Redesigning a minibinder against a peptidoglycan DD-metalloendopeptidase family protein

Our target was a peptidoglycan DD-metalloendopeptidase family protein from a Gammaproteobacteria bacterium.

Here is the target sequence: MFEPILTTGNSIYMELSSANNAFEGLSETEIDAEVFNRIDKAGAIAGVGGYLENRSVYRDTELFQGDEERCIHIGVDVFMPAGTPIFAPLEAEVQSFANRQVSGDYGPVIILRHRLADFEFHSLYGHLTEASLEGLYDGKPVASGEKIAEIGPRPVNGNWTPHLHFQLIQDMQDYHGDYPGVVRPADVEFFKRNCPDPSMLIIR

And here is the starting minibinder, 73 residues long: MLMEVTEEVLKDPELPNMSEEELKKLFEEELGRKLTEKEEKFVKSFYKILKELEPDDAATFIIRMMNNDFENQ

Predicted structure:
Amino acid sequence: MFEPILTTGNSIYMELSSANNAFEGLSETEIDAEVFNRIDKAGAIAGVGGYLENRSVYRDTELFQGDEERCIHIGVDVFMPAGTPIFAPLEAEVQSFANRQVSGDYGPVIILRHRLADFEFHSLYGHLTEASLEGLYDGKPVASGEKIAEIGPRPVNGNWTPHLHFQLIQDMQDYHGDYPGVVRPADVEFFKRNCPDPSMLIIR
Amino acid sequence: MLMEVTEEVLKDPELPNMSEEELKKLFEEELGRKLTEKEEKFVKSFYKILKELEPDDAATFIIRMMNNDFENQ
């Protein structure tokens, strides 16, 4: 029933909590190389940044950009090369999209609306190529298993190491073409309820 | 609570073969009372999910997504 969002294969957890963080002091190019070297050395095809990770430990690196108050990750990051195709896991329609060209933001982002047995929820796909937005409009139908995007390169992806930010969202509230991907620790209880652990759909 | 009953219902080995009415009746038996209108809507959605997903995916979706939505209504 759920179609693969990304090519399935071996993945590694991007464990970054060690006191000797290999990303400290690295340039953007060096961070990108270190991420993909770890994946390659492990014989994997992807690295995974986890749901509810506290990103404040990365503040002295360029691996994750953001402010110190909003540091709890509400999605899952899958590190794979720019150009990697992304597929819809379920039938959907485009709820919204935007090209968020502020460094550290999503860059090109797509939000899909799903309906399953009269239950409505949304999936968010961030850090895409600009081409992924071509031809989109709110309400555009999307078939299950349809290619919807590609992982984007720096700098157009919001200037991040290439990865997909994937998030589930029940109530979009007043957001359109956006939704918080990292939140303050004080707000976590609300966002945990509205943005359930997305691993059931992307880490299979 | 309906949440606790949902977990017991998901363990029933006859679940894949139940009609919607049989499922409703099972929920009422486990609760010890008739369903409210909100609970009937939940059970109807539960039944639809069982028909659309593989068993393990259905259980996961019901627990993580449907119960969460029910509590927020």

All the structures and effects on binding described here came from computer prediction, not from laboratory measurement.

The first trial was K25E, in the binder's second helix, and the variant's predicted binding paralleled that of the starting design. The change turned a positive side chain into a negative one, but neither version could be placed on the target with confidence, so there were no contacts to compare. The starting design remained the template, meaning the best design so far, on which the next change was made.

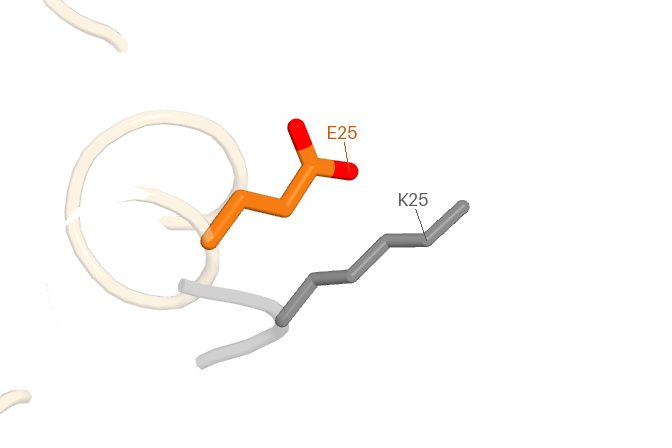
The K25E change, with the old side chain in gray and the new one in orange; target residues, blue in the close-ups, are too distant to appear here. Here and below, any dashes link polar atoms that lie close in one sampled model; the discussion ignores those that don't recur across predictions.

Next came K48Q, in the third helix. In this binder, it made little difference to predicted binding. Glutamine kept a long polar side chain while removing the charge of the binder's Lys48, and the design still had no reliable position on the target. Lysine stayed.

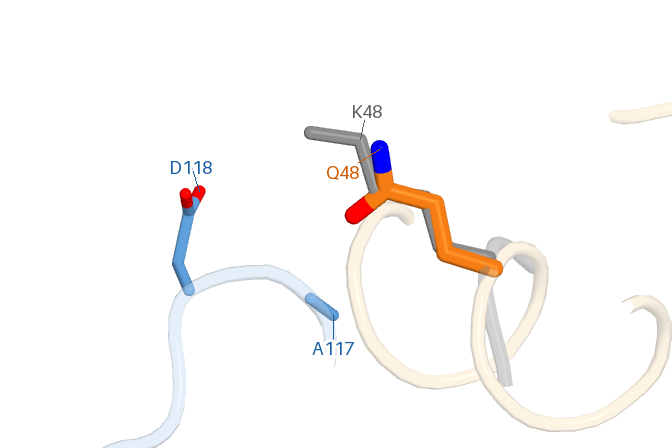
The K48Q change, with target residues Ala117 and Asp118.

For M65A, in the fourth helix, the computed effect on binding was unfavorable. Alanine cut the binder's flexible, hydrophobic Met65 back to a methyl group. That may have removed surface useful for packing, although with the binding arrangement uncertain both before and after, we could not point to a lost contact.

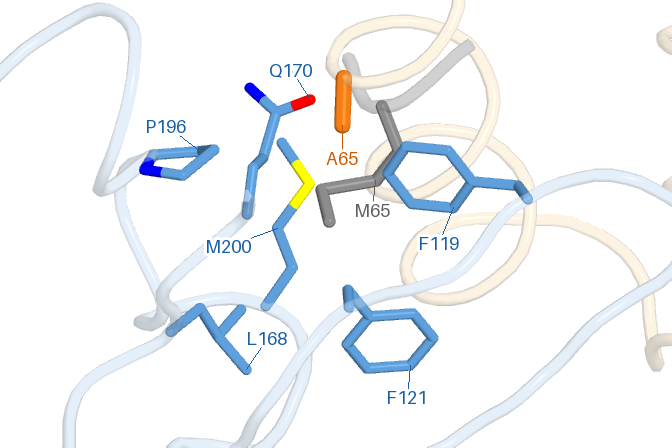
The M65A change, with target residues Phe119, Phe121, Leu168, Gln170, Pro196 and Met200.

In comparison to the template, the binder carrying L53A showed essentially no change in predicted affinity. This also trimmed a hydrophobic side chain, the binder's Leu53, in the loop between the third and fourth helices. The complex remained poorly defined, and the change was not kept.

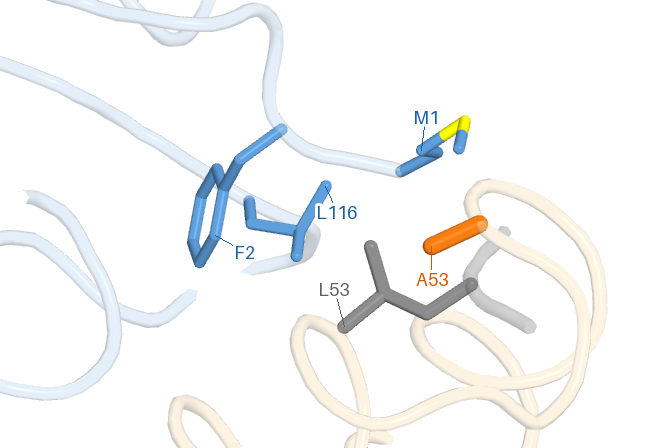
The L53A change, with target residues Met1, Phe2 and Leu116.

The I49F variant underperformed the template in modelled binding. Here the binder's branched Ile49, in the third helix, gave way to a larger, flat aromatic ring. Both residues are hydrophobic, so size or shape may have been the difficulty, but neither design offered a dependable interface against which to check that idea.

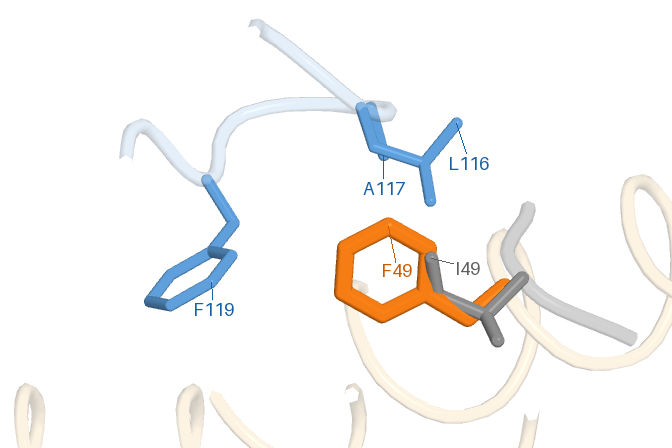
The I49F change, with target residues Leu116, Ala117 and Phe119.

One turn earlier in the same helix, S45Y reduced predicted binding. Tyrosine retained a hydroxyl group, like the binder's Ser45, but held it much farther out, at the end of a bulky ring. Perhaps the position suited a compact side chain; the placement on the target was too uncertain to tell.

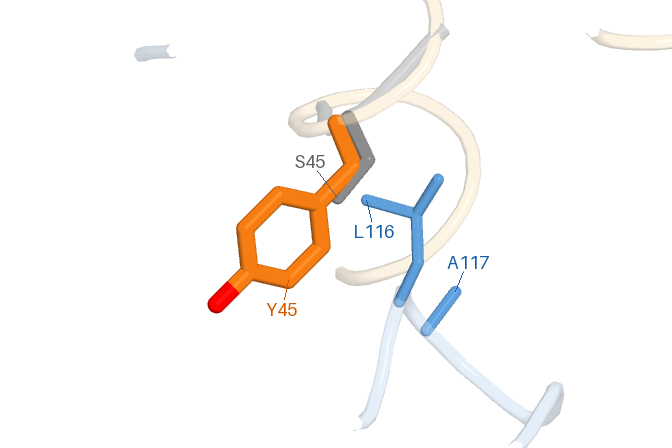
The S45Y change, with the old binder laid onto the new pose beside target residues Leu116 and Ala117.

Back in the fourth helix, the predicted effect of M65T was unfavorable. Again, no trustworthy complex emerged. Threonine is shorter and more polar than methionine, and since alanine had also done worse, a reasonable inference was that binder position 65 benefited from a long hydrophobic side chain.

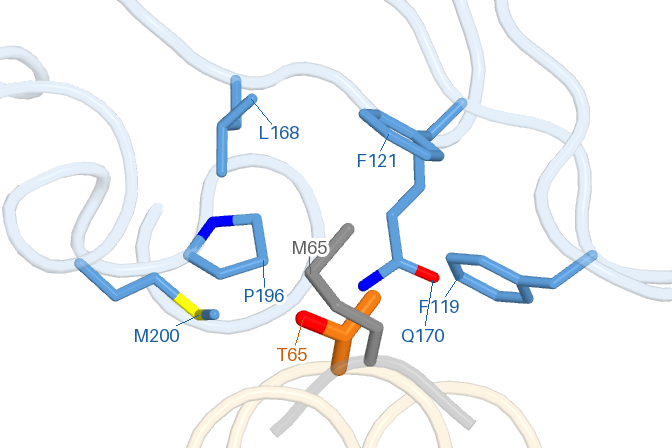
The M65T change, with target residues Phe119, Phe121, Leu168, Gln170, Pro196 and Met200.

Compared with the template, the binder carrying S45P showed a loss of predicted affinity. There were no reliable contacts to explain it. Proline lacks the backbone amide hydrogen used in helical hydrogen bonding, so it may have disturbed the third helix. Still, two very different replacements had now done worse, which suggested that the binder's small, polar Ser45 had some value of its own.

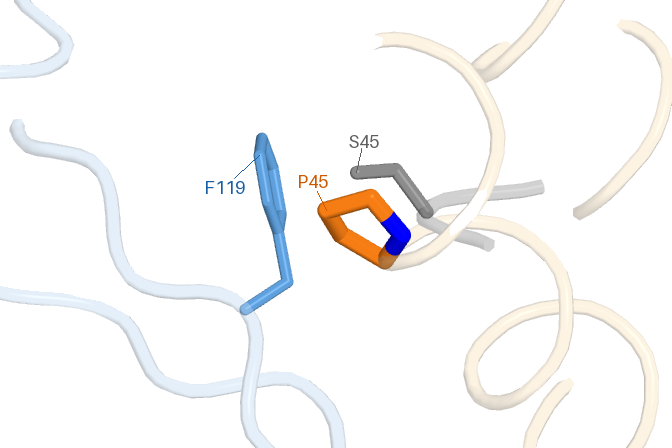
The S45P change, with the old binder laid onto the new pose beside target residue Phe119.

The F61Q variant roughly matched the template in computed binding. It exchanged the binder's aromatic Phe61, in the fourth helix, for a polar amide, and neither design settled convincingly on the target. A tie between two such designs told us little about what the ring could do in a formed interface. We still had the starting design as our template.

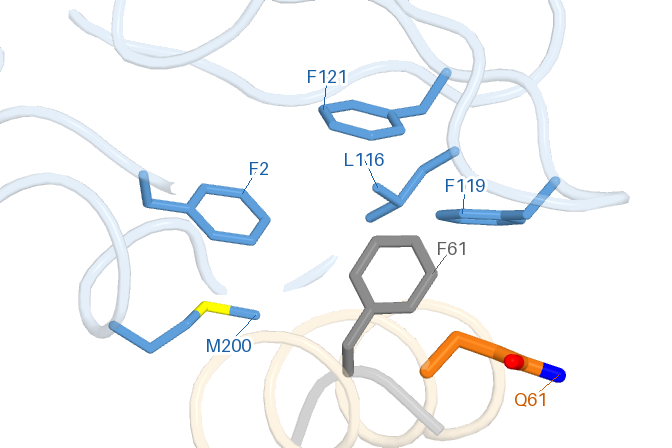
The F61Q change, with target residues Phe2, Leu116, Phe119, Phe121 and Met200.

At the beginning of the fourth helix, D56K boosted predicted binding, and this variant became the template. The binder now took up a credible position, with its Phe61 against a hydrophobic patch on the target and its Lys48 paired with the target's Asp118. Yet the new Lys56 made no consistent contact with the target, so its contacts did not explain the gain. Going from a negative to a positive charge may have acted indirectly, through local conformation or longer-range electrostatics.

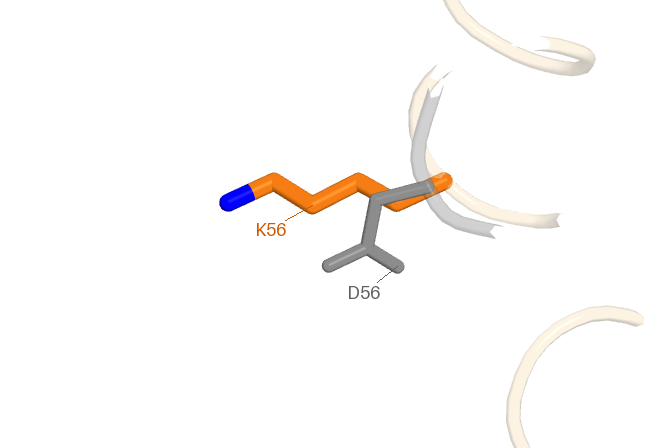
The D56K change, with no target residue near enough to be drawn.

On that new template, the modelled effect of K48F was unfavorable. The binder's Lys48 had rested against the target's Asp118 and formed a salt bridge with it. Phenylalanine offered no charge to pair with that carboxylate, and the binder's position became uncertain again. A polar residue probably suited this spot better than an aromatic one, which would also fit the earlier tolerance of glutamine.

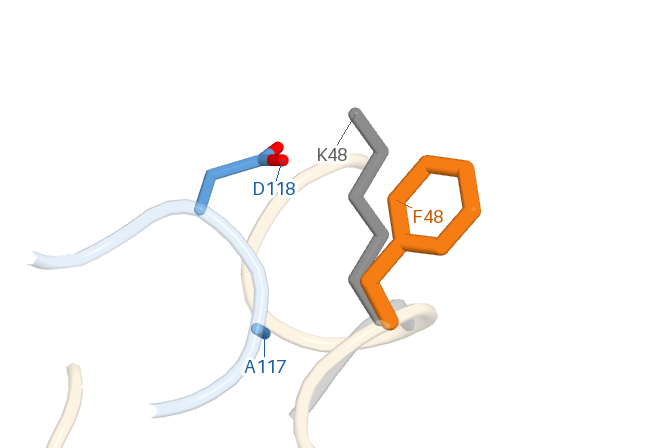
The K48F change, with the variant laid onto the earlier design's pose beside target residues Ala117 and Asp118.

Relative to the template, the binder carrying F61L showed a large loss of predicted affinity. Its Phe61 had nestled among the target's Leu116, Phe119, Phe121 and Met200, and with leucine there was no longer a well-defined complex. Hydrophobicity alone was apparently insufficient, and the patch may have needed the breadth of an aromatic ring. Glutamine had cost little at this position, but presumably the starting design had no settled interface to lose.

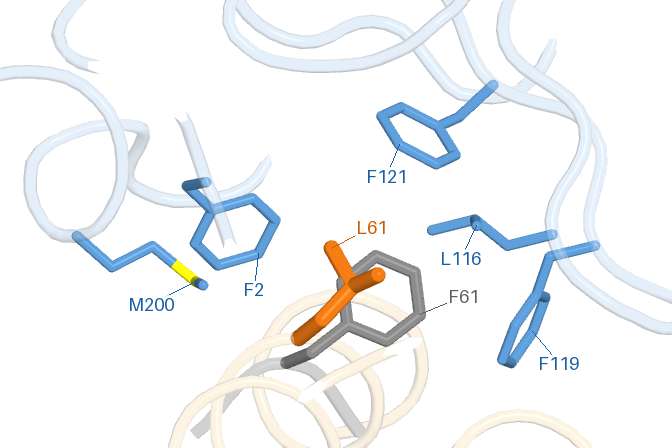
The F61L change, with target residues Phe2, Leu116, Phe119, Phe121 and Met200.

The P55D variant far outperformed the template in predicted binding and took its place, carrying D56K along. The binder's Pro55, in the loop just before the fourth helix, had made no persistent contact, whereas Asp55 lay against the target's Met1. The whole binder also shifted. Its Ala58 gained contact with the target's Phe2, and its Phe61 reached the target's Leu168. Its Lys48 moved from the target's Asp118 onto Ala117, giving up the salt bridge, and its Ser45 stopped packing against the target's Phe119.

Why would a loop residue matter so much? Proline restricts the backbone, and releasing it may have let the fourth helix seat better on the hydrophobic patch. Aspartate is also well suited to capping the start of a helix. This trial could not separate those explanations, but it did show a design improving while losing a salt bridge.

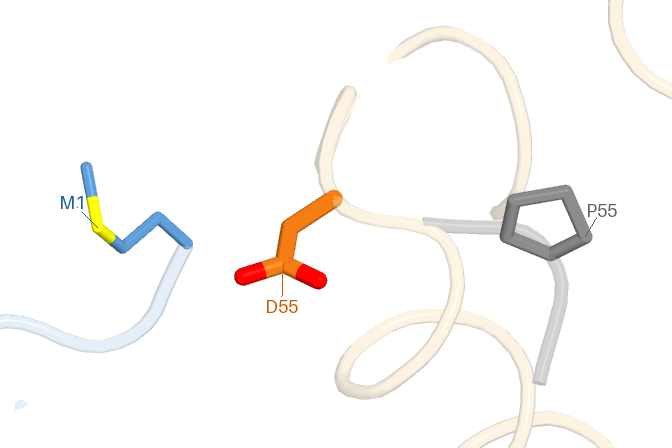
The P55D change, with the old binder laid onto the new pose beside target residue Met1.

In this binder, A58V strengthened predicted binding, and it joined the two earlier changes in the template. The binder's Ala58, in the fourth helix, had touched only the target's Phe2. Valine kept that contact and extended to the target's Met200 and Leu201, plausibly filling hydrophobic space that alanine had left open.

Other contacts adjusted as well. The binder's Asp55 left the target's Met1 and formed a salt bridge with the target's Arg204. The binder's Asp69 gained a hydrogen bond to the target's Gln170, while the binder's Ile62 lost contact with the target's Phe2. The benefit may therefore have come from both the added packing and the new polar pairings.

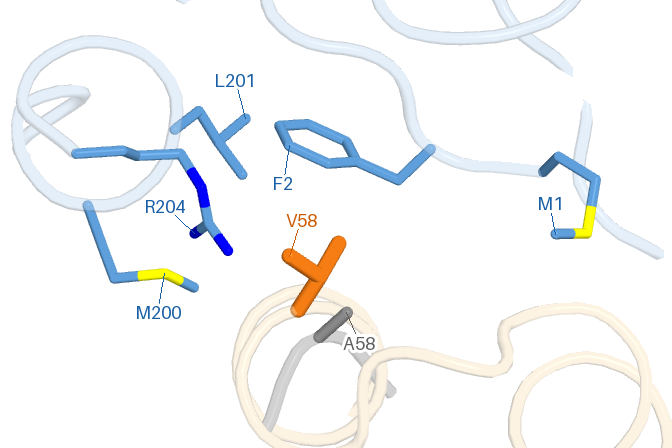
The A58V change, with target residues Met1, Phe2, Met200, Leu201 and Arg204.

Farther along the fourth helix, the computed effect of M66H was strongly unfavorable. Histidine lay against the target's Phe119, as the binder's Met66 had, but the interface changed elsewhere. The binder's Asp55 lost its salt bridge to the target's Arg204, and the binder's Val58 lost touch with the target's Leu201. At the target's Leu116, the binder's Ile49 dropped away and its Leu53 came into contact. A rigid, more polar ring may have fitted Phe119 less well than flexible methionine, unsettling distant contacts. We kept Met66.

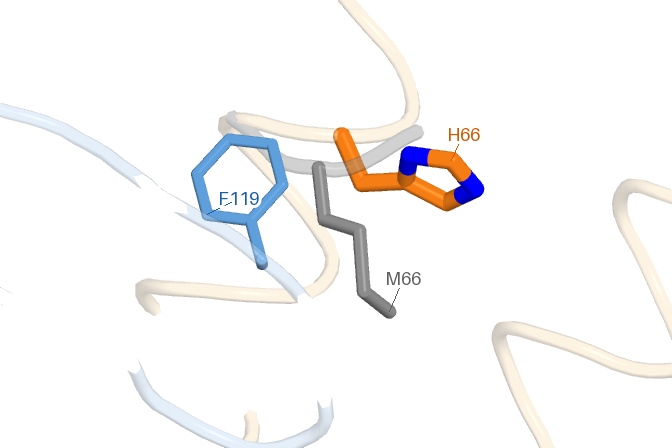
The M66H change, with target residue Phe119.

In comparison to the template, the binder carrying E52Q showed about the same expected affinity. The binder's Glu52, at the end of the third helix, had only grazed the target's Met1 and Leu116, and glutamine did likewise. With no charged partner among those residues, removing the negative charge apparently mattered little. The template stayed as it was.

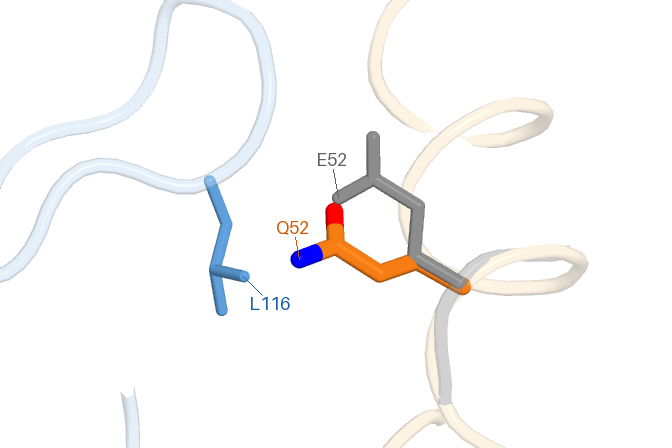
The E52Q change, with target residue Leu116.

The V58I variant's predicted binding was on a par with the template's. Isoleucine preserved valine's contacts with the target's Phe2, Met200 and Leu201, and also reached the target's Arg204. There seemed to be room for the extra carbon, but valine may already have covered the useful hydrophobic surface, and the binder retained Val58.

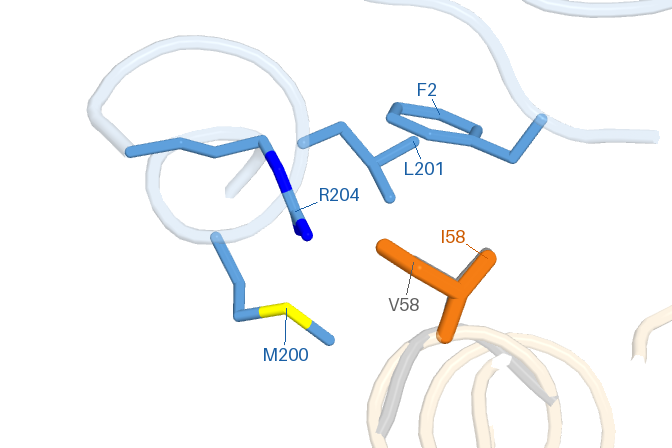
The V58I change, with target residues Phe2, Met200, Leu201 and Arg204.

The best design overall thus carried P55D, D56K and A58V. Its predicted binding was far better than that of the starting design, and its interface was modelled with confidence.

Here is its sequence: MLMEVTEEVLKDPELPNMSEEELKKLFEEELGRKLTEKEEKFVKSFYKILKELEDKDVATFIIRMMNNDFENQ

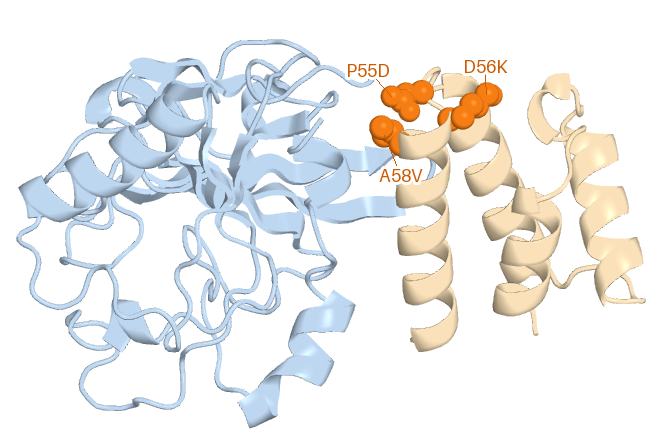
The whole final complex, with the target in pale blue, the binder in pale orange, and the side chains introduced by P55D, D56K and A58V as orange spheres.

So what did this target want from a binder? The predictions favored a hydrophobic face on the binder's fourth helix. At position 58, that meant valine or isoleucine against the target's Phe2, Met200 and Leu201. At 61 it meant phenylalanine, which ended up against the target's Leu168, Met200 and Leu201. At 65 and 66 it meant long, flexible methionines, both on the target's Phe119, with the first also reaching Phe121, Leu168 and Pro196. The binder's Ile62 met the target's Leu116, Phe119 and Phe121, although it was never varied.

Around that core, the predictions favored aspartate over proline at binder position 55, where it finally paired with the target's Arg204, and lysine over aspartate at 56, despite its lack of a steady contact. The binder's Asp69, also never varied, hydrogen bonded to the target's Gln170. From the third helix, the binder's small Ser45 hydrogen bonded to the backbone of the target's Asp118, its Lys48 rested on the target's Ala117, and its Ile49 met the target's Leu116.

The predictions argued most strongly against leucine at binder position 61 and histidine at 66, and also against phenylalanine at 48. On the less certain evidence of designs without a settled interface, they disfavored short side chains at 65, phenylalanine at 49, and tyrosine or proline at 45.